# Mutating a nanobody against a bacterial DUF1064 domain-containing protein

Target, a bacterial DUF1064 domain-containing protein: MTARHKFSAVRSQRGGQKFDSKLEAAYFDHLTGLMKAGEVVGFLRQVPFHLPGSVRYVCDFLVFWADGSCTFDDPKGMETAVYRAKMRQLQVLYPWAVVRSLTFKRKTWVAEIATTGGQDA

Starting nanobody, numbered sequentially along the chain: DVQLVESGGGLVHPGGSLRLSCAASGRTSSIKEAGWFRQAPGKDREFVAAIDWASGIVYYADSVQGRFTISRDNDKNSVYLQMNSLKPEDTAVYYCAANKRPGFFPRPSNVKYWGRGTQVTVSS

Structure prediction before any mutation:
């Protein structure tokens, strides 16, 4: 298993964390580098949002930035009609949350804003 | 405060390329996102592209994905938009924009700082 970077390259495939996708693991590494650089304070993984009808949306990351803001970052390859419907509900029910869908293209993380979050602070 | 100055606009034929530049000056340490909006005559100002200052994460409008590339030069406090494969519908005034918080950029109402704009015209 390779979630593996320098920590995993030291051999600990079991000392690292397991990920559901290569994209999720790559974003985890990106965030870890930003933590070392002081731009990210910390992050949580697999963060659930409760929606009507006993539906859940689980966001891969909740990121706390050094400037005091936070974002819900979801590395993913494809958005479905179901996903878009959930994001519309999130915009109404969780207006304070900024949710970003992320892909990795040409050595750069590319985001799409799935919900804008609360406008005014 | 922050001042934003755009350059690089002009007239090009369809299929051509342009590179826009935006130089930021003043209290640039307060900038957390920077990017570009555009406004065609008779239309609403629309989001084009943005870059998160700290993380380097980029955002693109669907209409420009794959054709436009946003980048930043940290040493020059500058943001660039490389526009390739230009189409007549890309004709607009392009505005540099900057914000103090990430994640708000697609909405013009959330933008804290605007440049004066630079005209891009794509026609034969």

All structures and binding outcomes here were computed, and none was measured.

## 1. V58M + P106L

The V58M + P106L variant was predicted to bind worse than the starting design and was dropped. In CDR2, Val58 had rested against target Thr108 and Val110, with backbone hydrogen bonds to Trp109 and Ala111. Pro106 in CDR3 had no lasting contact. The mutant could not be placed reliably on the target, and either mutation could have been responsible.

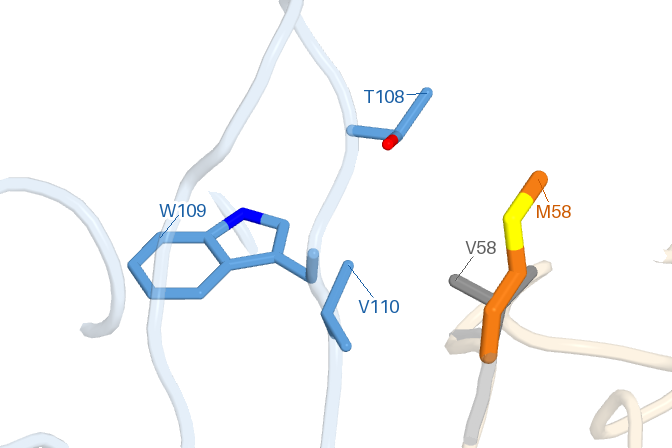
V58M beside target Thr108, Trp109 and Val110, with the old side chain gray, the new one orange and target residues blue. Throughout, dashed lines are the polar contacts of just the one model drawn; the text counts only contacts that most of the models share.

## 2. F104Y

After F104Y, the modelled interface was plausibly as stable as before. Phe104 in CDR3 had lain against target Gln119, whereas tyrosine lay against Val98. Trading one contact for another apparently gained nothing, so phenylalanine stayed.

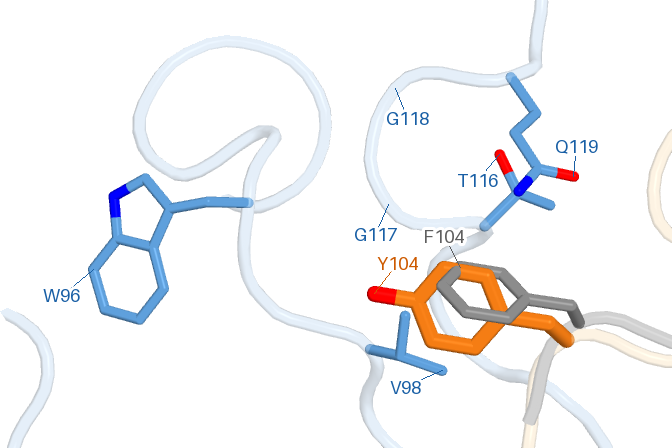
F104Y with target Trp96, Val98 and Thr116 through Gln119.

## 3. K32L

Carrying K32L, the nanobody was predicted to be a weaker binder than the starting design. Lys32 in CDR1 had only grazed target Asp67, yet with leucine the complex had no dependable predicted arrangement. A greasy side chain may sit poorly beside that carboxylate, though so faint a contact explained little. Lysine was retained.

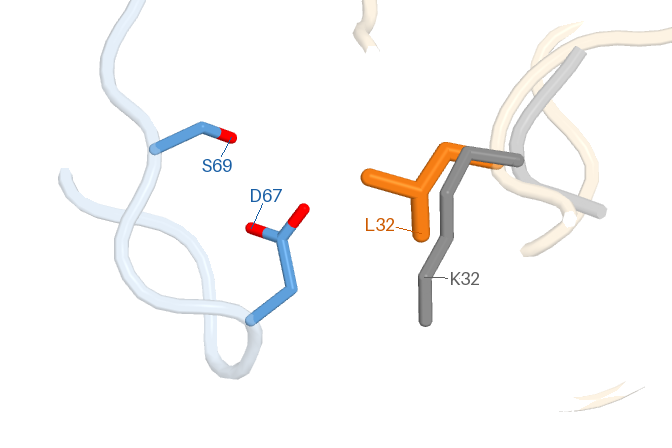
K32L near target Asp67 and Ser69.

## 4. P102A + R107M

P102A + R107M left the complex about as stable in the prediction and was not kept. In CDR3, Pro102 had brushed target Asp67, while alanine made no steady contact. Neither arginine nor methionine engaged the target from position 107. Framework Tyr60 also lost contact with target Val110, at no evident net cost.

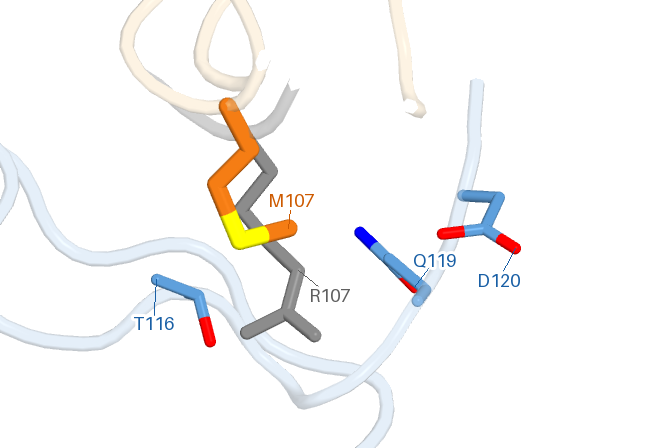
R107M near target Thr116, Gln119 and Asp120.

## 5. P102R

For the P102R variant, predicted binding was far better, making it the best design so far. Where proline had hardly reached target Asp67, arginine formed a salt bridge with it and lay against target Trp65. Since alanine had brought no gain in variant 4, the benefit probably came from arginine's reach and positive charge more than from removing proline.

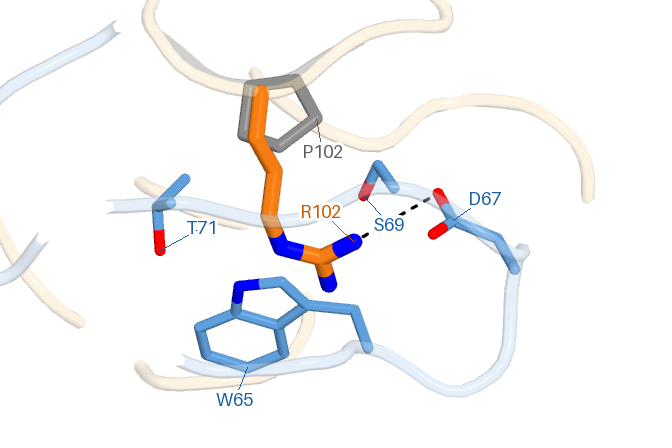
P102R with target Trp65, Asp67, Ser69 and Thr71.

## 6. Y59F

The Y59F variant was dropped, with predicted binding worse than that of the P102R design. Tyr59 in CDR2 had hydrogen-bonded to target Arg100 and pressed against Arg100, Ala111 and Ile113. Phenylalanine preserved the packing but lacked the hydroxyl for the bond. That loss may have mattered with the ring still in place, though it did not prove the bond indispensable.

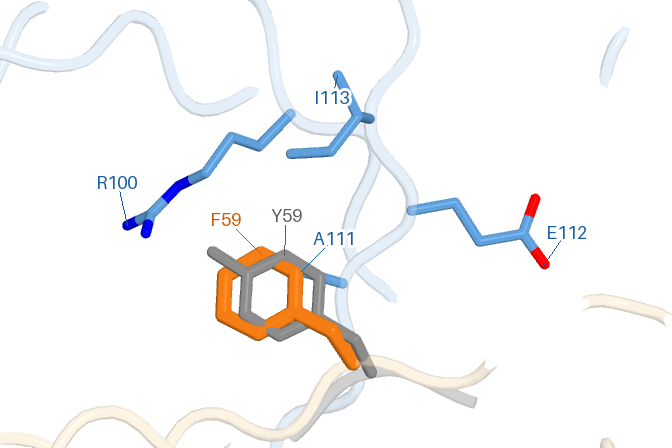
Y59F with target Arg100, Ala111, Glu112 and Ile113.

## 7. I57V

With I57V, the computed interface was plausibly no more or less stable. Ile57 in CDR2 had nestled among target Tyr27, Leu102, Trp109 and Ala111. The shorter valine lost Tyr27 but held the rest, suggesting that either branched hydrophobic residue suited this patch. Isoleucine stayed.

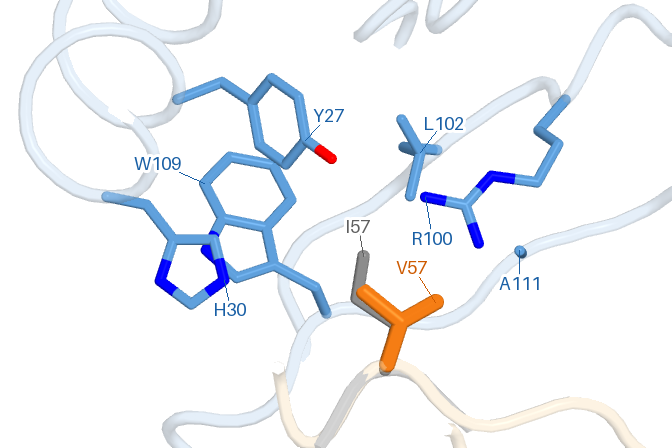
I57V with target Tyr27, His30, Arg100, Leu102, Trp109 and Ala111.

## 8. F104I

Carrying F104I, the nanobody was expected to bind about as well as the best design so far. With Arg102 present, Phe104 no longer had a steady target contact, and isoleucine found none either. The binder's Arg107 gained a hydrogen bond to target Thr116 without shifting the outcome, and the mutation was set aside.

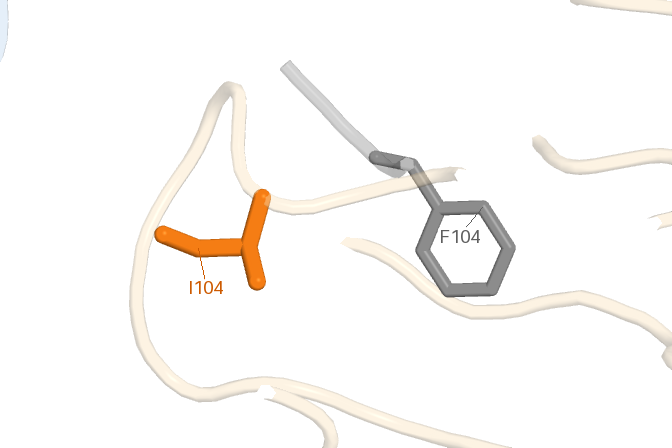
F104I, with no target residue close enough to be drawn.

## 9. F104R + P106K

F104R + P106K stabilized the predicted complex and became the best design so far. Unlike the idle phenylalanine, Arg104 reached target Gly117, resting against it and hydrogen-bonding to its backbone. Lys106, like the proline before it, had no persistent contact. Arginine offered the visible explanation, but lysine could have contributed through charge or loop flexibility, and neither was tested alone.

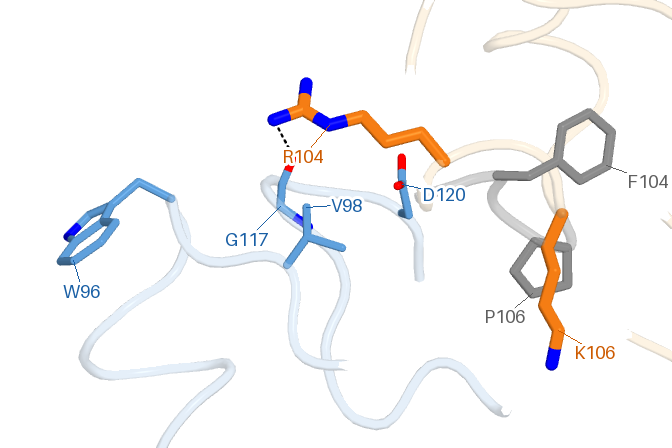
F104R + P106K with target Trp96, Val98, Gly117 and Asp120.

## 10. R107K

For the R107K variant, predicted binding was essentially unchanged. Arg107 had skimmed target Gln119, and lysine skimmed Gly118 instead. Both were positive and only loosely engaged with the target's C-terminal tail, which may be why the swap mattered little. Arginine stayed.

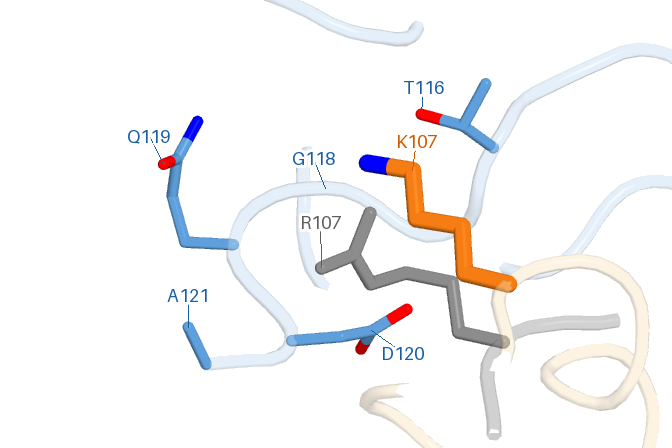
R107K beside target Thr116 and Gly118 through Ala121.

## 11. V58L

The V58L variant was computed to bind worse and was discarded. Leucine kept the backbone hydrogen bonds to target Trp109 and Ala111 and the contact with Thr108, but lost Val110. Compact, beta-branched valine favors strand geometry and probably fitted better along this target strand. That would also be consistent with the methionine result in variant 1.

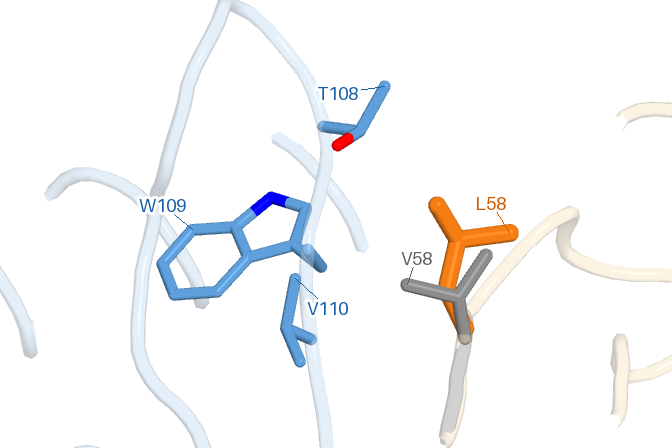
V58L against target Thr108, Trp109 and Val110.

## 12. S55K

After S55K, the modelled interface was plausibly far less stable, so serine stayed. Ser55 in CDR2 had been tucked against target Leu34 and Trp65, while lysine only grazed His30 and Leu34. The binder's Ile57 also lost target Leu102, Trp109 and Ala111, and its Arg102 came close to the like-charged target Arg100. A long, charged side chain probably could not fit this hydrophobic spot and displaced the loop.

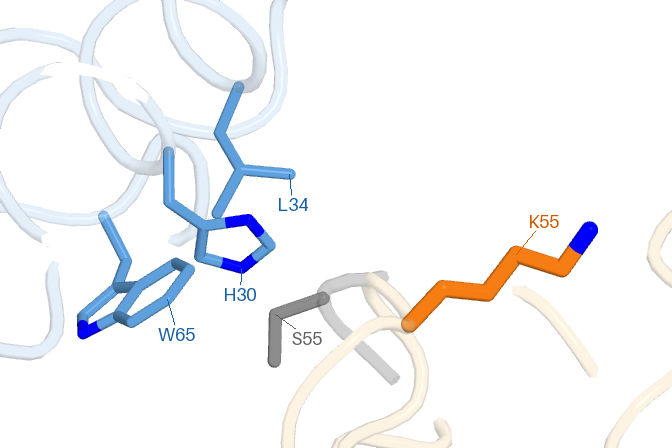
S55K with target His30, Leu34 and Trp65.

## 13. A54L

Carrying A54L, the nanobody was predicted to be a weaker binder than the best design so far. Ala54 in CDR2 had sat against target Glu39. Leucine made only glancing contact with Glu39 and Leu34, and the neighboring binder residue Ser55 lost Leu34. The extra bulk seemingly held the loop away from the target, and alanine was retained.

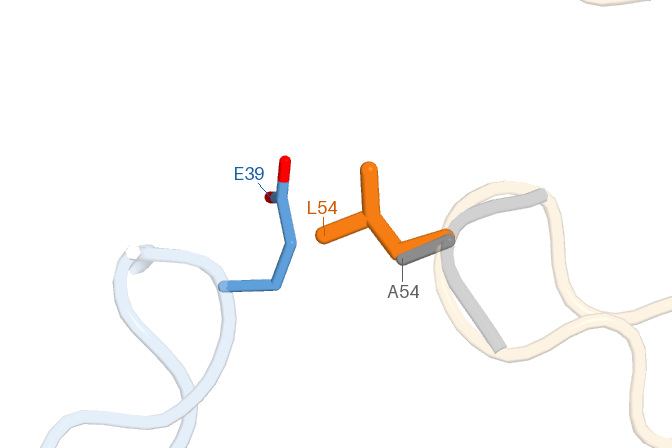
A54L next to target Glu39.

## 14. K32P

K32P stabilized the computed complex and became the best design so far. By now Lys32 had been resting against target Asp67, which proline only brushed. The binder's Arg101 gained contact with target Ala121, but its Asp52 lost a salt bridge to target Arg100, and its Ile57 lost target Ala111.

These contacts did not explain the gain. Since leucine had fared worse here in an earlier background, proline's restraint on the CDR1 backbone was a likelier cause than simple loss of charge.

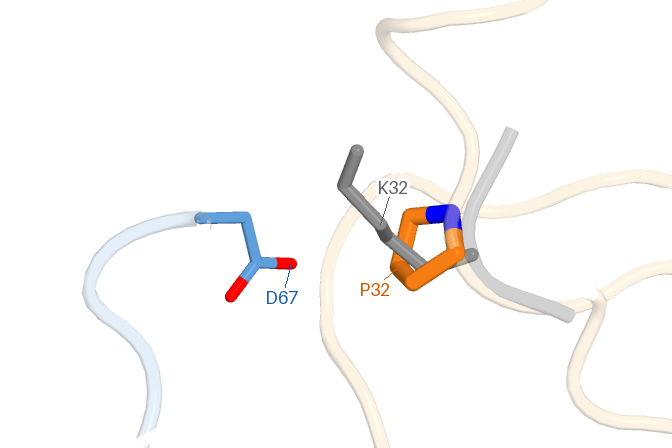
K32P next to target Asp67.

## 15. Y59V + R101K

For the Y59V + R101K variant, predicted binding was about the same, and neither mutation was kept. Val59 retained target Ala111 but gave up Ile113 and both the packing and hydrogen bond with Arg100. In CDR3, Lys101 lost arginine's contact with target Ala121.

The contacts did not account for this tolerance, especially after Y59F. The changed background or the second mutation may have compensated, but the Tyr59 hydrogen bond was evidently not always required.

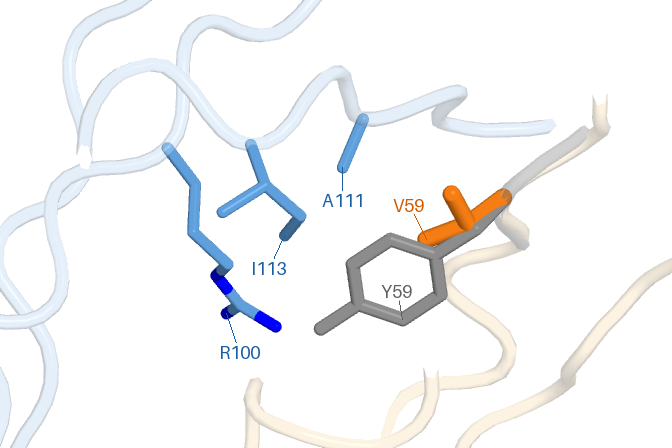
Y59V with target Arg100, Ala111 and Ile113.

## 16. G103R + K106R

The G103R + K106R variant was dropped because it was predicted to bind worse. Gly103 in CDR3 had lightly touched target Val98 and Ile113, whereas arginine hydrogen-bonded to the Cys70 backbone and met Thr71. Arg106 reached target Asp120, and the binder's Tyr60 regained target Val110.

However, the binder's Arg101 lost target Ala121 and its Arg104 lost target Gly117. Replacing flexible glycine may have reshaped CDR3, though the two mutations were not separated.

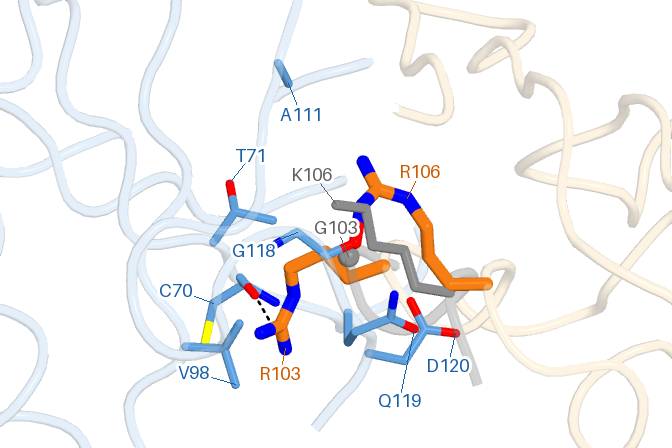
G103R + K106R with target Cys70, Thr71, Val98, Ala111, Gly118, Gln119 and Asp120.

## The final design and what this target wants

The best design overall carried K32P + P102R + F104R + P106K and was predicted to bind far better than the start, with a confidently modelled interface.

Final sequence: DVQLVESGGGLVHPGGSLRLSCAASGRTSSIPEAGWFRQAPGKDREFVAAIDWASGIVYYADSVQGRFTISRDNDKNSVYLQMNSLKPEDTAVYYCAANKRRGRFKRPSNVKYWGRGTQVTVSS

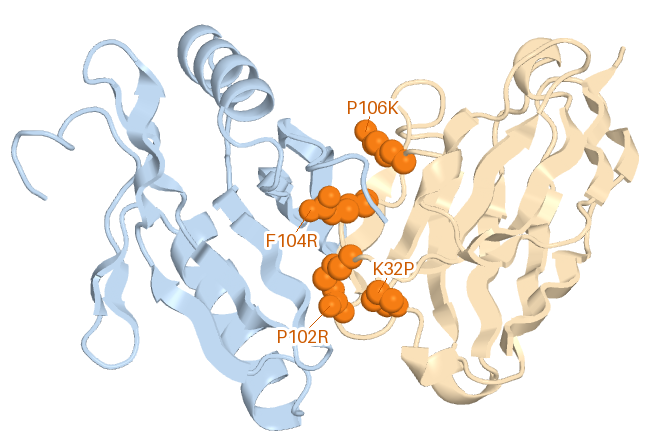
The final complex, with the target pale blue, the binder pale orange and side chains that differ from the start as orange spheres.

The predictions favored a closely fitting CDR2. That meant small residues at binder positions 54 and 55, against target Glu39, Leu34 and Trp65, and isoleucine or valine at 57, against target Leu102 and Trp109. Valine was preferred at 58, where the backbone paired with the target strand. Tyrosine at 59 beat phenylalanine, although valine was tolerated alongside R101K.

In CDR3, the clearest preference was arginine at 102, which in the final model formed a salt bridge with target Asp67, hydrogen-bonded to Ser69 and lay against Trp65 and Thr71. Arg104, against target Val98 and Gly117, was favored together with Lys106, while position 107 was permissive. In CDR1, proline was preferred at 32 for uncertain reasons.

The predictions argued against lysine at 55 above all, and against leucine at 32, 54 or 58. Adding arginines at 103 and 106 together was also unfavorable, so positive charge appeared useful only where it fitted without disturbing existing contacts.